Side-chain changes in a nanobody against SsrA-binding protein

A protein surface that mixes charged, polar and aromatic groups poses a chemical problem: a binder must fit its shape while making up for the water it strips away. Here that surface belongs to SsrA-binding protein from the Microgenomates group, and the binder is a nanobody (VHH).

Target sequence: MTRVLSKTKPILNKKASFNYNLLDKFEAGIVLTGNEIKQVRAGKVSLTDSYVIVRDGEAFLINAYVAPYEKAAETSADPRQSRKLLLNKREVDFLIGKLAGSNLTIVPTRLYFRRNYAKIQIALAAGKKKYDKREAIKKREEQREAEKLLRRAKLEAQKQSTN

Starting nanobody: QVQLVESGGGMVQPGGSLRLSCAASGFTSSNALMSWVRRAPGKGPEWVSDIDVGGGKTWYADSVKGRFTISRDNAKNTLYLQMNSLKPEDTALYYCARLPPGPQGGLLHWGQGTQVTVSS

A model of the two together, with the target as the first chain:
């Protein structure tokens, strides 16, 4: 009896091209548990607000949601746990070089299967919405200004004690 | 509003231990990668450690591997850094930080820091 494998539709990061100017793209492998593979095949996954970091020469998918497998006796895995991405060394070195000294990030664009292996497309990305960037800069400046004011107040108190 | 408050710093001798805490409010910490960053006198920020959502994966700078342990208690919305075998070069102002989900991916929120001083 021949079993026909059903094709799984790609899982898209629907907001990626809306939120970002997408630059260089890469296909990576993704390390999933057996339960996570089942959930991804069932489409019970979201790439919304996920991103990729590079640490210790390795790439990791952060904040992607894979629904828990409900037949487990207890949920043992965090649905948003990090997942290791499989890229060759040249690709990792390229990403490190591009991220250095820049405001770029890495975002997943789609998750799919190729010949029964889970693959994820990731892209270097520049943010389109300056509001979030402006707010972060503003908050850092406010904190630095508060530190300056504290230093000034200490100086004024010291001057008064010497007079 | 997002608030991060570090505590547990102090003065210790080389070889000593400290446990830093970071109390978080104004966001659901279980959905955020959390970090420890330090700033030594006269130097820029240095990344120390990350912990992913749920606490299942941790990363460490080479300078602290084997000596520092990051952990989180999501029920208490609290991040920890256990620092053992402290060295004078660990002297710094230690910050916890939240990596936001979003297009910029950077560290958007910092606490005021807690001072760690390691001296004989």
């Amino acid at each position: 009896m021949t079993r026909v494998l059903s094709k799984t539709k790609p899982i898209l990061n629907k907001k990626a091209s809306f939120n970002y100017n997408l630059l260089d793209k890469f296909e990576a492998g993704i390390v999933l548990t057996g339960n996570e593979i089942k959930q991804v095949r069932a489409g019970k996954v979201s790439l919304t607000d996920s991103y990729v970091i590079v640490r210790d020469g390795e790439a990791f998918l952060i904040n992607a949601y894979v629904a828990p497998y409900e037949k487990a006796a207890e949920t043992s895995a965090d649905p948003r746990q990090s997942r290791k991405l499989l890229l060759n060394k040249r690709e990792v070195d390229f990403l490190i070089g591009k991220l250095a000294g820049s405001n770029l990030t890495i975002v997943p664009t789609r998750l799919y299967f190729r010949r029964n292996y889970a693959k994820i497309q990731i892209a270097l990305a520049a943010g389109k919405k300056k509001y979030d960037k402006r707010e972060a800069i503003k908050k850092r400046e406010e904190q630095r200004e508060a530190e300056k004011l504290l230093r000034r107040a200490k100086l004024e108190a010291q001057k008064q004690s010497t007079n | 509003q997002v608030q991060l408050v570090e505590s547990g710093g102090g003065m210790v001798q080389p070889g000593g231990s400290l446990r830093l805490s970071c109390a978080a409010s104004g966001f659901t910490s279980s959905n955020a990668l959390m970090s420890w960053v330090r700033r030594a006198p006269g130097k820029g920020p240095e990344w120390v450690s990350d912990i992913d959502v749920g606490g299942g994966k941790t990363w460490y700078a080479d300078s602290v591997k084997g000596r520092f342990t990051i952990s989180r208690d999501n029920a208490k919305n609290t991040l920890y850094l256990q620092m053992n075998s402290l060295k004078p070069e660990d002297t710094a102002l230690y910050y916890c930080a939240r990596l936001p989900p979003g297009p910029q991916g950077g560290l958007l929120h910092w606490g005021q820091g807690t001072q760690v001083t390691v001296s004989s």

All structures and binding outcomes here are computed predictions, not measurements. Residues are numbered sequentially along each chain, not by an antibody scheme. Every change is made in the binder, and each step is compared with the working design, the best variant so far.

1. Does p.Asp50Asn make predicted binding tighter or looser? Asp50 lies in CDR2, the second of the three binding loops. Its partners are unknown because the starting design cannot be placed reliably on the target. Prediction: Looser, so Asp50 stays. The variant's placement is also uncertain. Asparagine keeps the size but removes the charge, which suggests that the charge is useful.

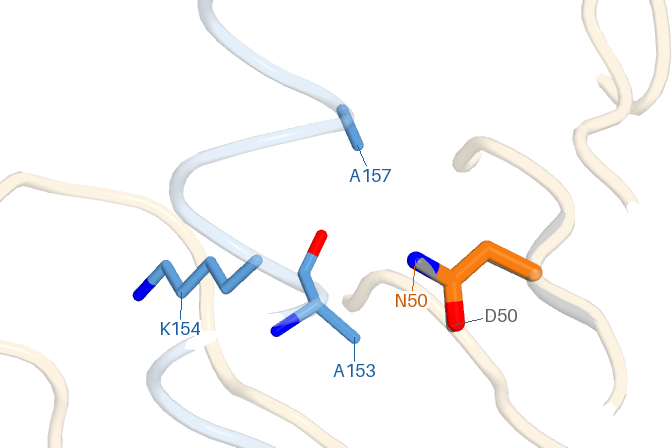
The p.Asp50Asn site, with the old side chain in gray, the new one in orange, and target Ala153, Lys154 and Ala157 in blue. Dashes in these pictures mark polar contacts in a single prediction; the text counts only contacts that most of the models share.

2. In which direction does p.Leu33Gly push predicted binding? Leu33, in CDR1, has no contacts that can yet be assigned. Prediction: Downward, and the change is dropped. No dependable pose emerges to explain this, though glycine removes a hydrophobic side chain and may loosen the loop.

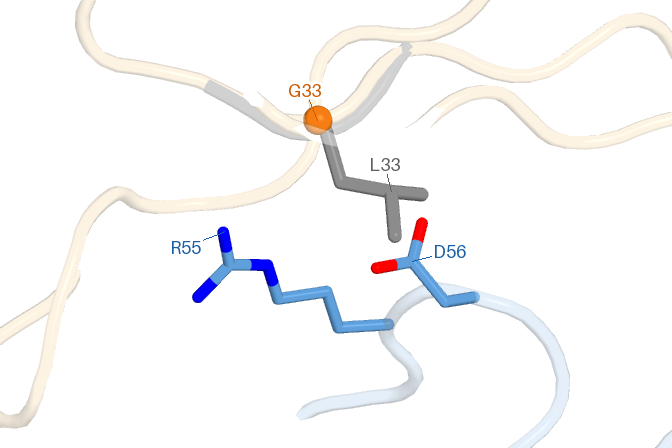
The p.Leu33Gly site, with target Arg55 and Asp56.

3. Is p.Gly54Ser expected to make the binder stick better? Gly54 sits in CDR2, with no established partner. Prediction: No, binding stays roughly where it was, and Gly54 remains. Ser54 rests against target Asp78 and hydrogen-bonds to it, but that bond may only repay the cost of displacing water.

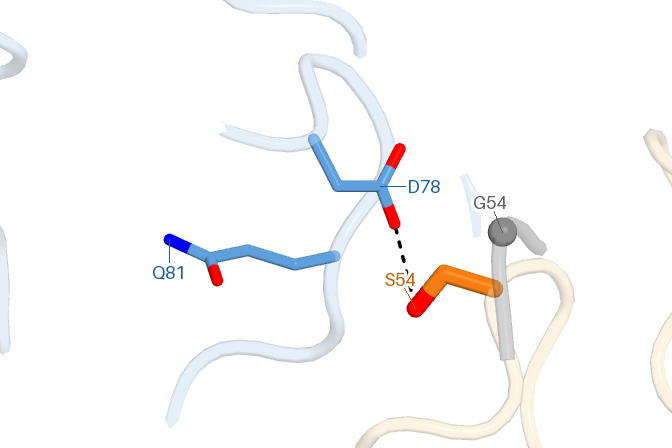
The p.Gly54Ser site, with target Asp78 and Gln81.

4. Should p.Asp50Tyr go into the working design? The surroundings of this CDR2 aspartate are still unresolved. Prediction: No; it seems to undermine binding. Tyr50 cannot be placed with confidence either. A small amide and a large ring both fall short, so their shared loss of negative charge is a plausible cause.

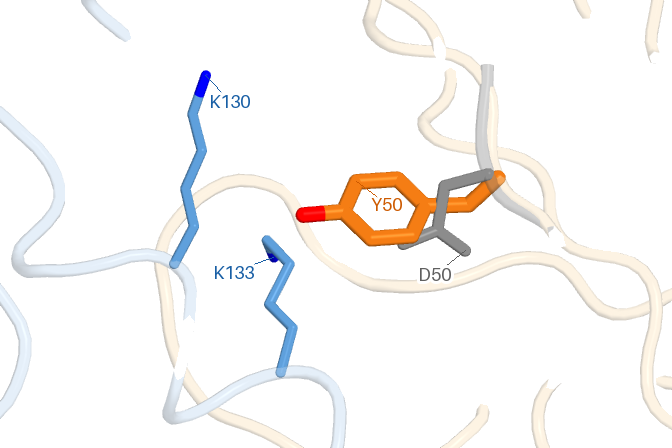
The p.Asp50Tyr site, with target Lys130 and Lys133.

5. Is the p.Trp59Asn variant modelled to bind more tightly or more loosely? Trp59 is another CDR2 residue whose contacts are undetermined. Prediction: More loosely, so Trp59 stays. There is no trustworthy pose to interpret, but a small polar side chain presumably cannot replace the broad packing surface of an indole.

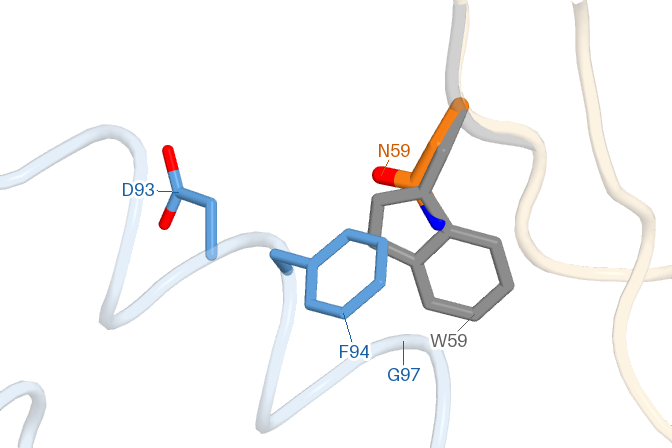
The p.Trp59Asn site, with target Asp93, Phe94 and Gly97.

6. Which way does p.Lys57Arg move predicted binding? Lys57, also in CDR2, has no reliably located partner. Prediction: Sharply upward, and this variant becomes the working design. In a pose that is now well defined, Arg57 lies against target Phe60 and hydrogen-bonds to both the backbone and side chain of target Ser82. The charge is unchanged, so the gain probably comes from the flat guanidinium group, which can cover a ring while donating hydrogen bonds in several directions.

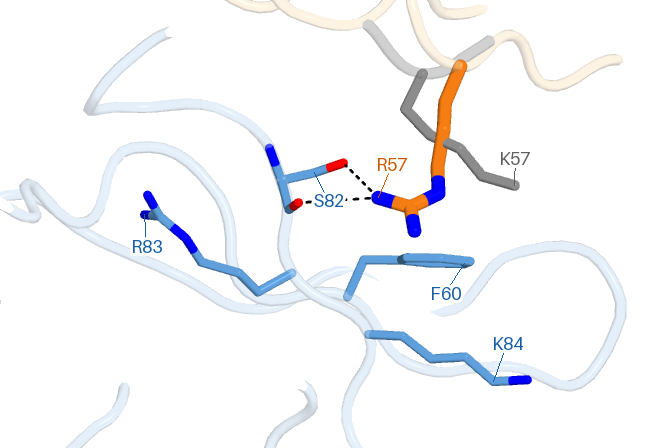
The p.Lys57Arg site, with target Phe60, Ser82, Arg83 and Lys84.

7. Does p.Arg57Tyr + p.Leu99Tyr improve predicted binding? Arg57 engages target Phe60 and Ser82, while Leu99 in CDR3 only grazes target Tyr51. Prediction: No, it makes binding worse, and neither change is kept. Tyr57 still touches both partners but loses the hydrogen bonds. Tyr99 packs against target Tyr51 and hydrogen-bonds to target Arg55. The loss at position 57 may outweigh these additions, although this step cannot separate the two effects.

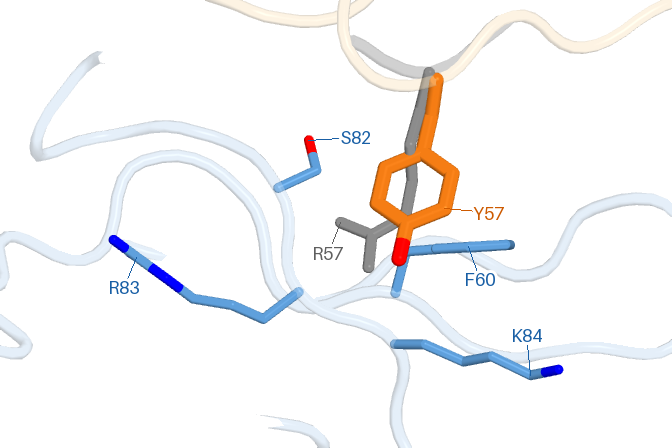
The p.Arg57Tyr site, with target Phe60, Ser82, Arg83 and Lys84.

8. Should p.Asp52Ser be carried forward? Asp52 in CDR2 sits against target Ser82, hydrogen-bonding to its backbone and side chain. Prediction: No; it seems to undermine binding severely. The variant no longer has a reliable pose. Serine is shorter and uncharged, and its hydroxyl probably cannot reproduce the bonds made by the carboxylate.

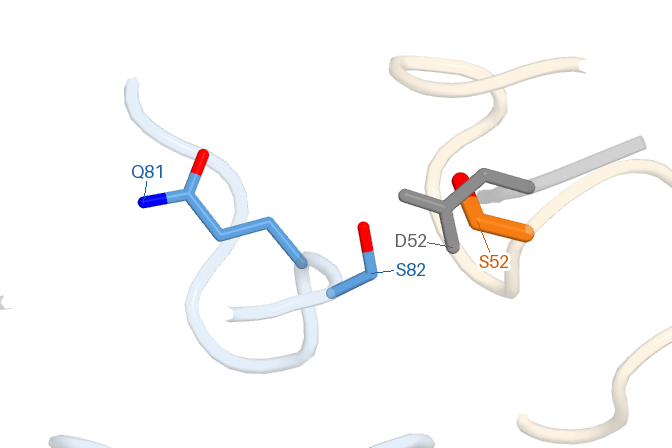
The p.Asp52Ser site, with target Gln81 and Ser82.

9. Does p.Ala32Tyr + p.Leu99Pro tighten or loosen computed binding? Ala32 in CDR1 makes no lasting contact, and Leu99 just brushes target Tyr51. Prediction: It tightens binding, and both changes join the working design. Tyr32 also lacks a steady partner, and Pro99 touches target Tyr51 only lightly. The pose shifts, however, and the backbone of binder Gly102 gains a hydrogen bond to target Tyr20. The benefit may come through loop shape, but neither change can be credited alone.

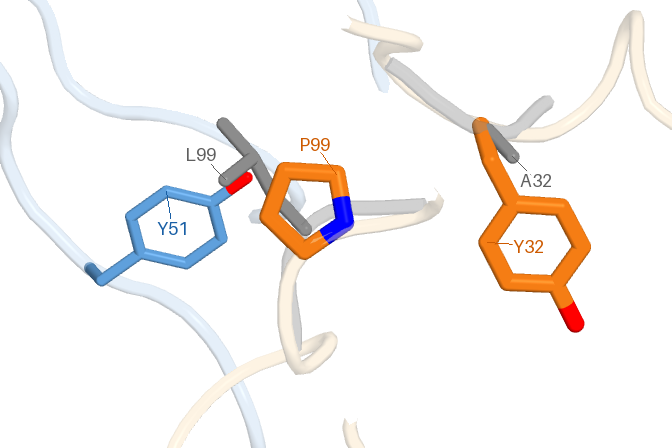
The p.Ala32Tyr + p.Leu99Pro sites, with target Tyr51.

10. In which direction does p.Leu107Met push predicted binding? Leu107 in CDR3 has no consistent contact with the target. Prediction: Nowhere; it stays about level, and Leu107 is retained. Although the pose moves, Met107 finds no partner either, which may be why this hydrophobic exchange matters little.

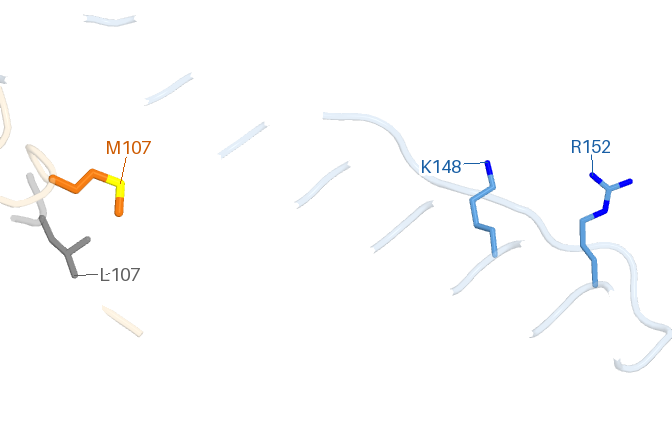
The p.Leu107Met site, with target Lys148 and Arg152.

11. Is p.Leu107Val + p.Leu108Val expected to help the binder stick? Neither CDR3 leucine steadily touches the target. Prediction: No, binding worsens, and both leucines stay. In a shifted pose, Val107 grazes target Gln143 and Val108 meets target Ala146 and Leu150, while binder Gly102 loses its bond to target Tyr20. The beta-branched valines may redirect the loop, trading a useful interaction for poorer ones.

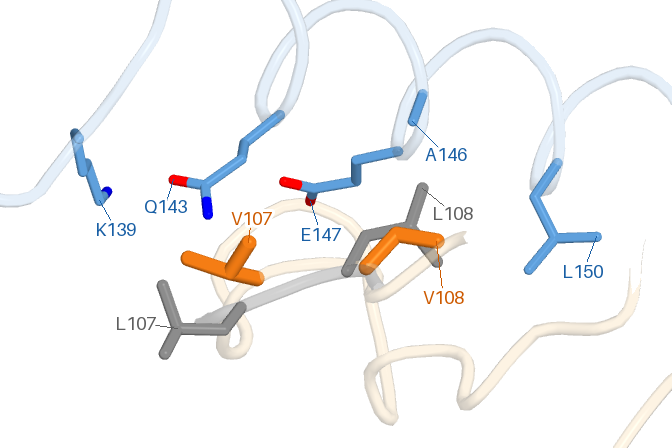
The p.Leu107Val + p.Leu108Val sites, with target residues including Gln143, Ala146 and Leu150.

12. Does p.Pro103His belong in the working design? Pro103 in CDR3 rests on target Tyr20 and Asp49. Prediction: It is optional; binding seems unaffected, and Pro103 is left in place. The binder repositions, with His103 only skimming target Asn103 and Thr105. The proline's packing therefore appears dispensable, or else the new pose compensates for it.

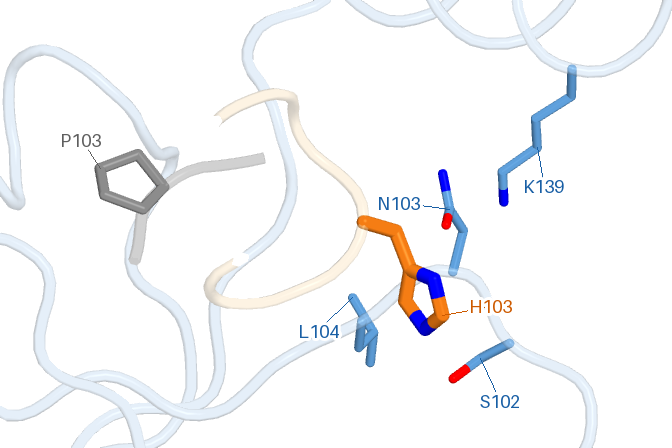
The binder's p.Pro103His site, with target Ser102, Asn103, Leu104 and Lys139.

13. Is the p.Pro100Met variant predicted to bind more tightly or more loosely? Pro100 in CDR3 makes glancing contact with target Tyr51. Prediction: More tightly, and it becomes the working design. The pose adjusts, Met100 packs against target Asp49, and the backbone of binder Pro99 gains a hydrogen bond to target Tyr51. Methionine's longer reach and freer backbone may together let the loop settle onto the surface.

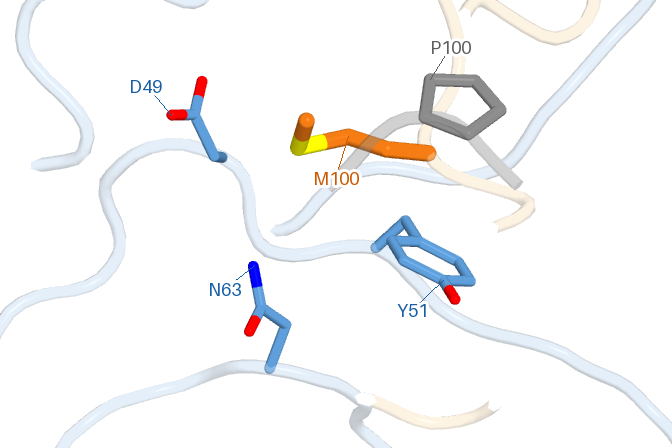
The p.Pro100Met site, with target Asp49, Tyr51 and Asn63.

14. Which way does p.Asp50Ser + p.Pro101Ala move computed binding? In the working design, Asp50 forms a salt bridge with target Arg55. Pro101 in CDR3 nestles against target Tyr20 and Tyr51, and its backbone hydrogen-bonds to the former. Prediction: Steeply downward, so the pair is rejected. No reliable pose remains. Losing the salt bridge would fit steps 1 and 4, but removing the proline ring from the tyrosines may also contribute.

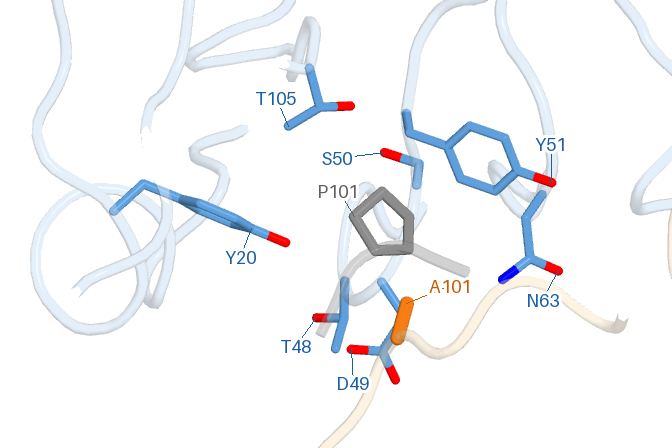
The p.Pro101Ala site, with target residues including Tyr20, Asp49 and Tyr51.

15. Does p.Arg57Tyr on its own improve predicted binding? Arg57 still covers target Phe60 and hydrogen-bonds to target Ser82. Prediction: No, it makes binding worse, and Arg57 stays. Tyr57 keeps contact with both but forms no hydrogen bond to them. As the pose shifts, binder Pro99 loses its bond to target Tyr51, and binder Met100 leaves target Asp49. Packing alone seems insufficient here, and arginine's bonds may also help align CDR3 with the target.

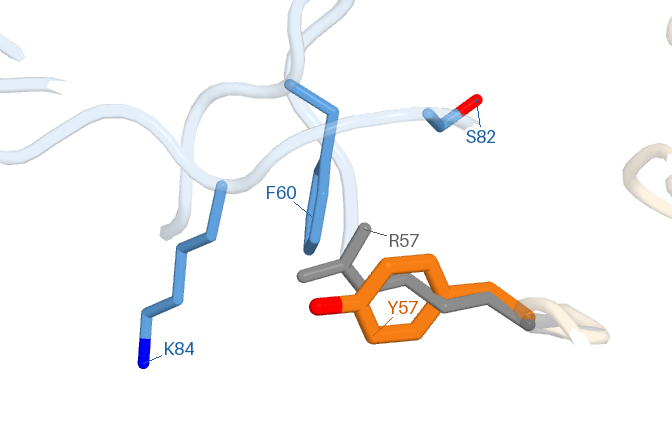
The p.Arg57Tyr site, with target Phe60, Ser82 and Lys84.

16. Should p.Ser29Phe go into the working design? Ser29 in CDR1 has no regular partner on the target. Prediction: It is optional; binding seems unchanged, and Ser29 is kept. The pose shifts without giving Phe29 a stable contact, so the added hydrophobic surface probably goes unused.

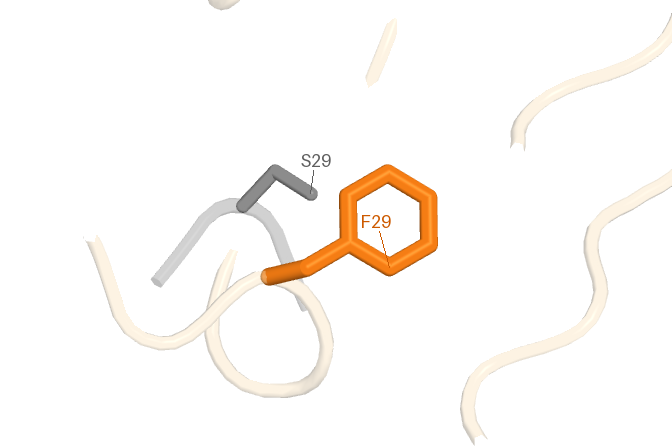
The p.Ser29Phe site, with no target residue near enough to draw.

17. Does p.Val53Leu make modelled binding tighter or looser? Val53 in CDR2 fits against the target loop residues Asp78, Arg80 and Gln81. Prediction: Far looser, so Val53 stays. The binder moves, and of those partners Leu53 retains only Arg80. Leucine is longer and branches farther from the backbone, which probably spoils a close fit.

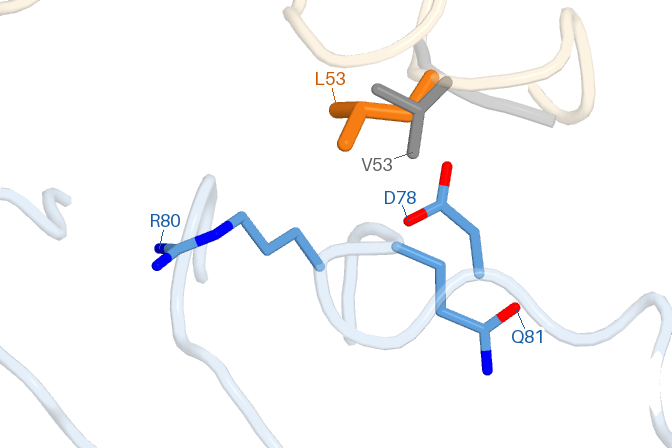
The p.Val53Leu site, with target Asp78, Arg80 and Gln81.

18. In which direction does p.Asp52Gln + p.Trp59Leu push predicted binding? Within CDR2, Asp52 hydrogen-bonds to target Ser82, and Trp59 lies against target Arg55 and Phe60. Prediction: Far downward, and neither change is kept. The variant cannot be placed dependably. Glutamine alters reach and charge, while leucine removes an aromatic face. Steps 5 and 8 suggest that either could hurt, but their shares are unknown.

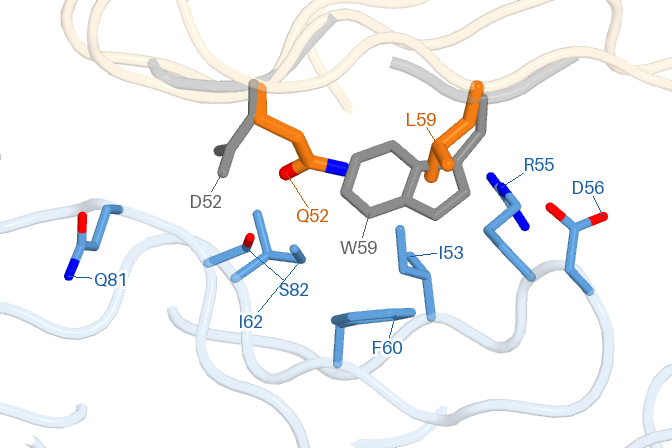
The p.Asp52Gln + p.Trp59Leu sites, with target residues including Arg55, Phe60 and Ser82.

The best design in the series is that of step 13, carrying p.Ala32Tyr + p.Lys57Arg + p.Leu99Pro + p.Pro100Met. Its predicted binding is far better than that of the start, and its interface is modelled with confidence.

Final nanobody: QVQLVESGGGMVQPGGSLRLSCAASGFTSSNYLMSWVRRAPGKGPEWVSDIDVGGGRTWYADSVKGRFTISRDNAKNTLYLQMNSLKPEDTALYYCARPMPGPQGGLLHWGQGTQVTVSS

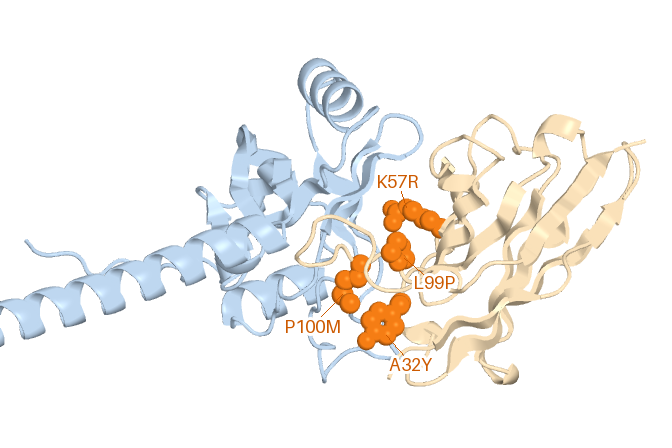
The whole final complex, with the target in pale blue, the binder in pale orange, and side chains that differ from the start as orange spheres.

For this target, the predictions favor a closely matched CDR2. Binder Asp52 and Arg57 supply a carboxylate and a guanidinium group that both hydrogen-bond to target Ser82, while compact Val53 fits the adjoining target loop. Binder Asp50 offers a negative charge to target Arg55, and Trp59 spreads a large aromatic surface over that arginine and target Phe60. Nearby, hydrophobic Leu33 of CDR1 meets target Ile62. In the framework, Trp47 touches target Arg55, Lys65 forms a salt bridge with target Asp56, and Asp62 puts a like charge near that same aspartate, though no step tests these positions.

In CDR3, the predictions favor a shape that brings the backbone to the target. Binder Pro99, Pro101 and Pro103 make backbone hydrogen bonds to target Tyr51, Tyr20 and Lys128, respectively. The Pro101 ring also packs against both tyrosines, and flexible Met100 reaches target Asp49. Tyr32 in CDR1 comes along with Pro99, but its own contribution is unresolved.

The predictions disfavor removing the acids at binder positions 50 and 52, shrinking Leu33 or Trp59, lengthening Val53, giving up arginine at 57, or placing valines at both 107 and 108. The single changes tried at 29, 54, 103 and 107 make little difference. Extra contacts do not by themselves improve predicted binding, so the favored designs preserve the fit around target Arg55, Phe60 and Ser82 while keeping CDR3 against target Tyr20 and Tyr51.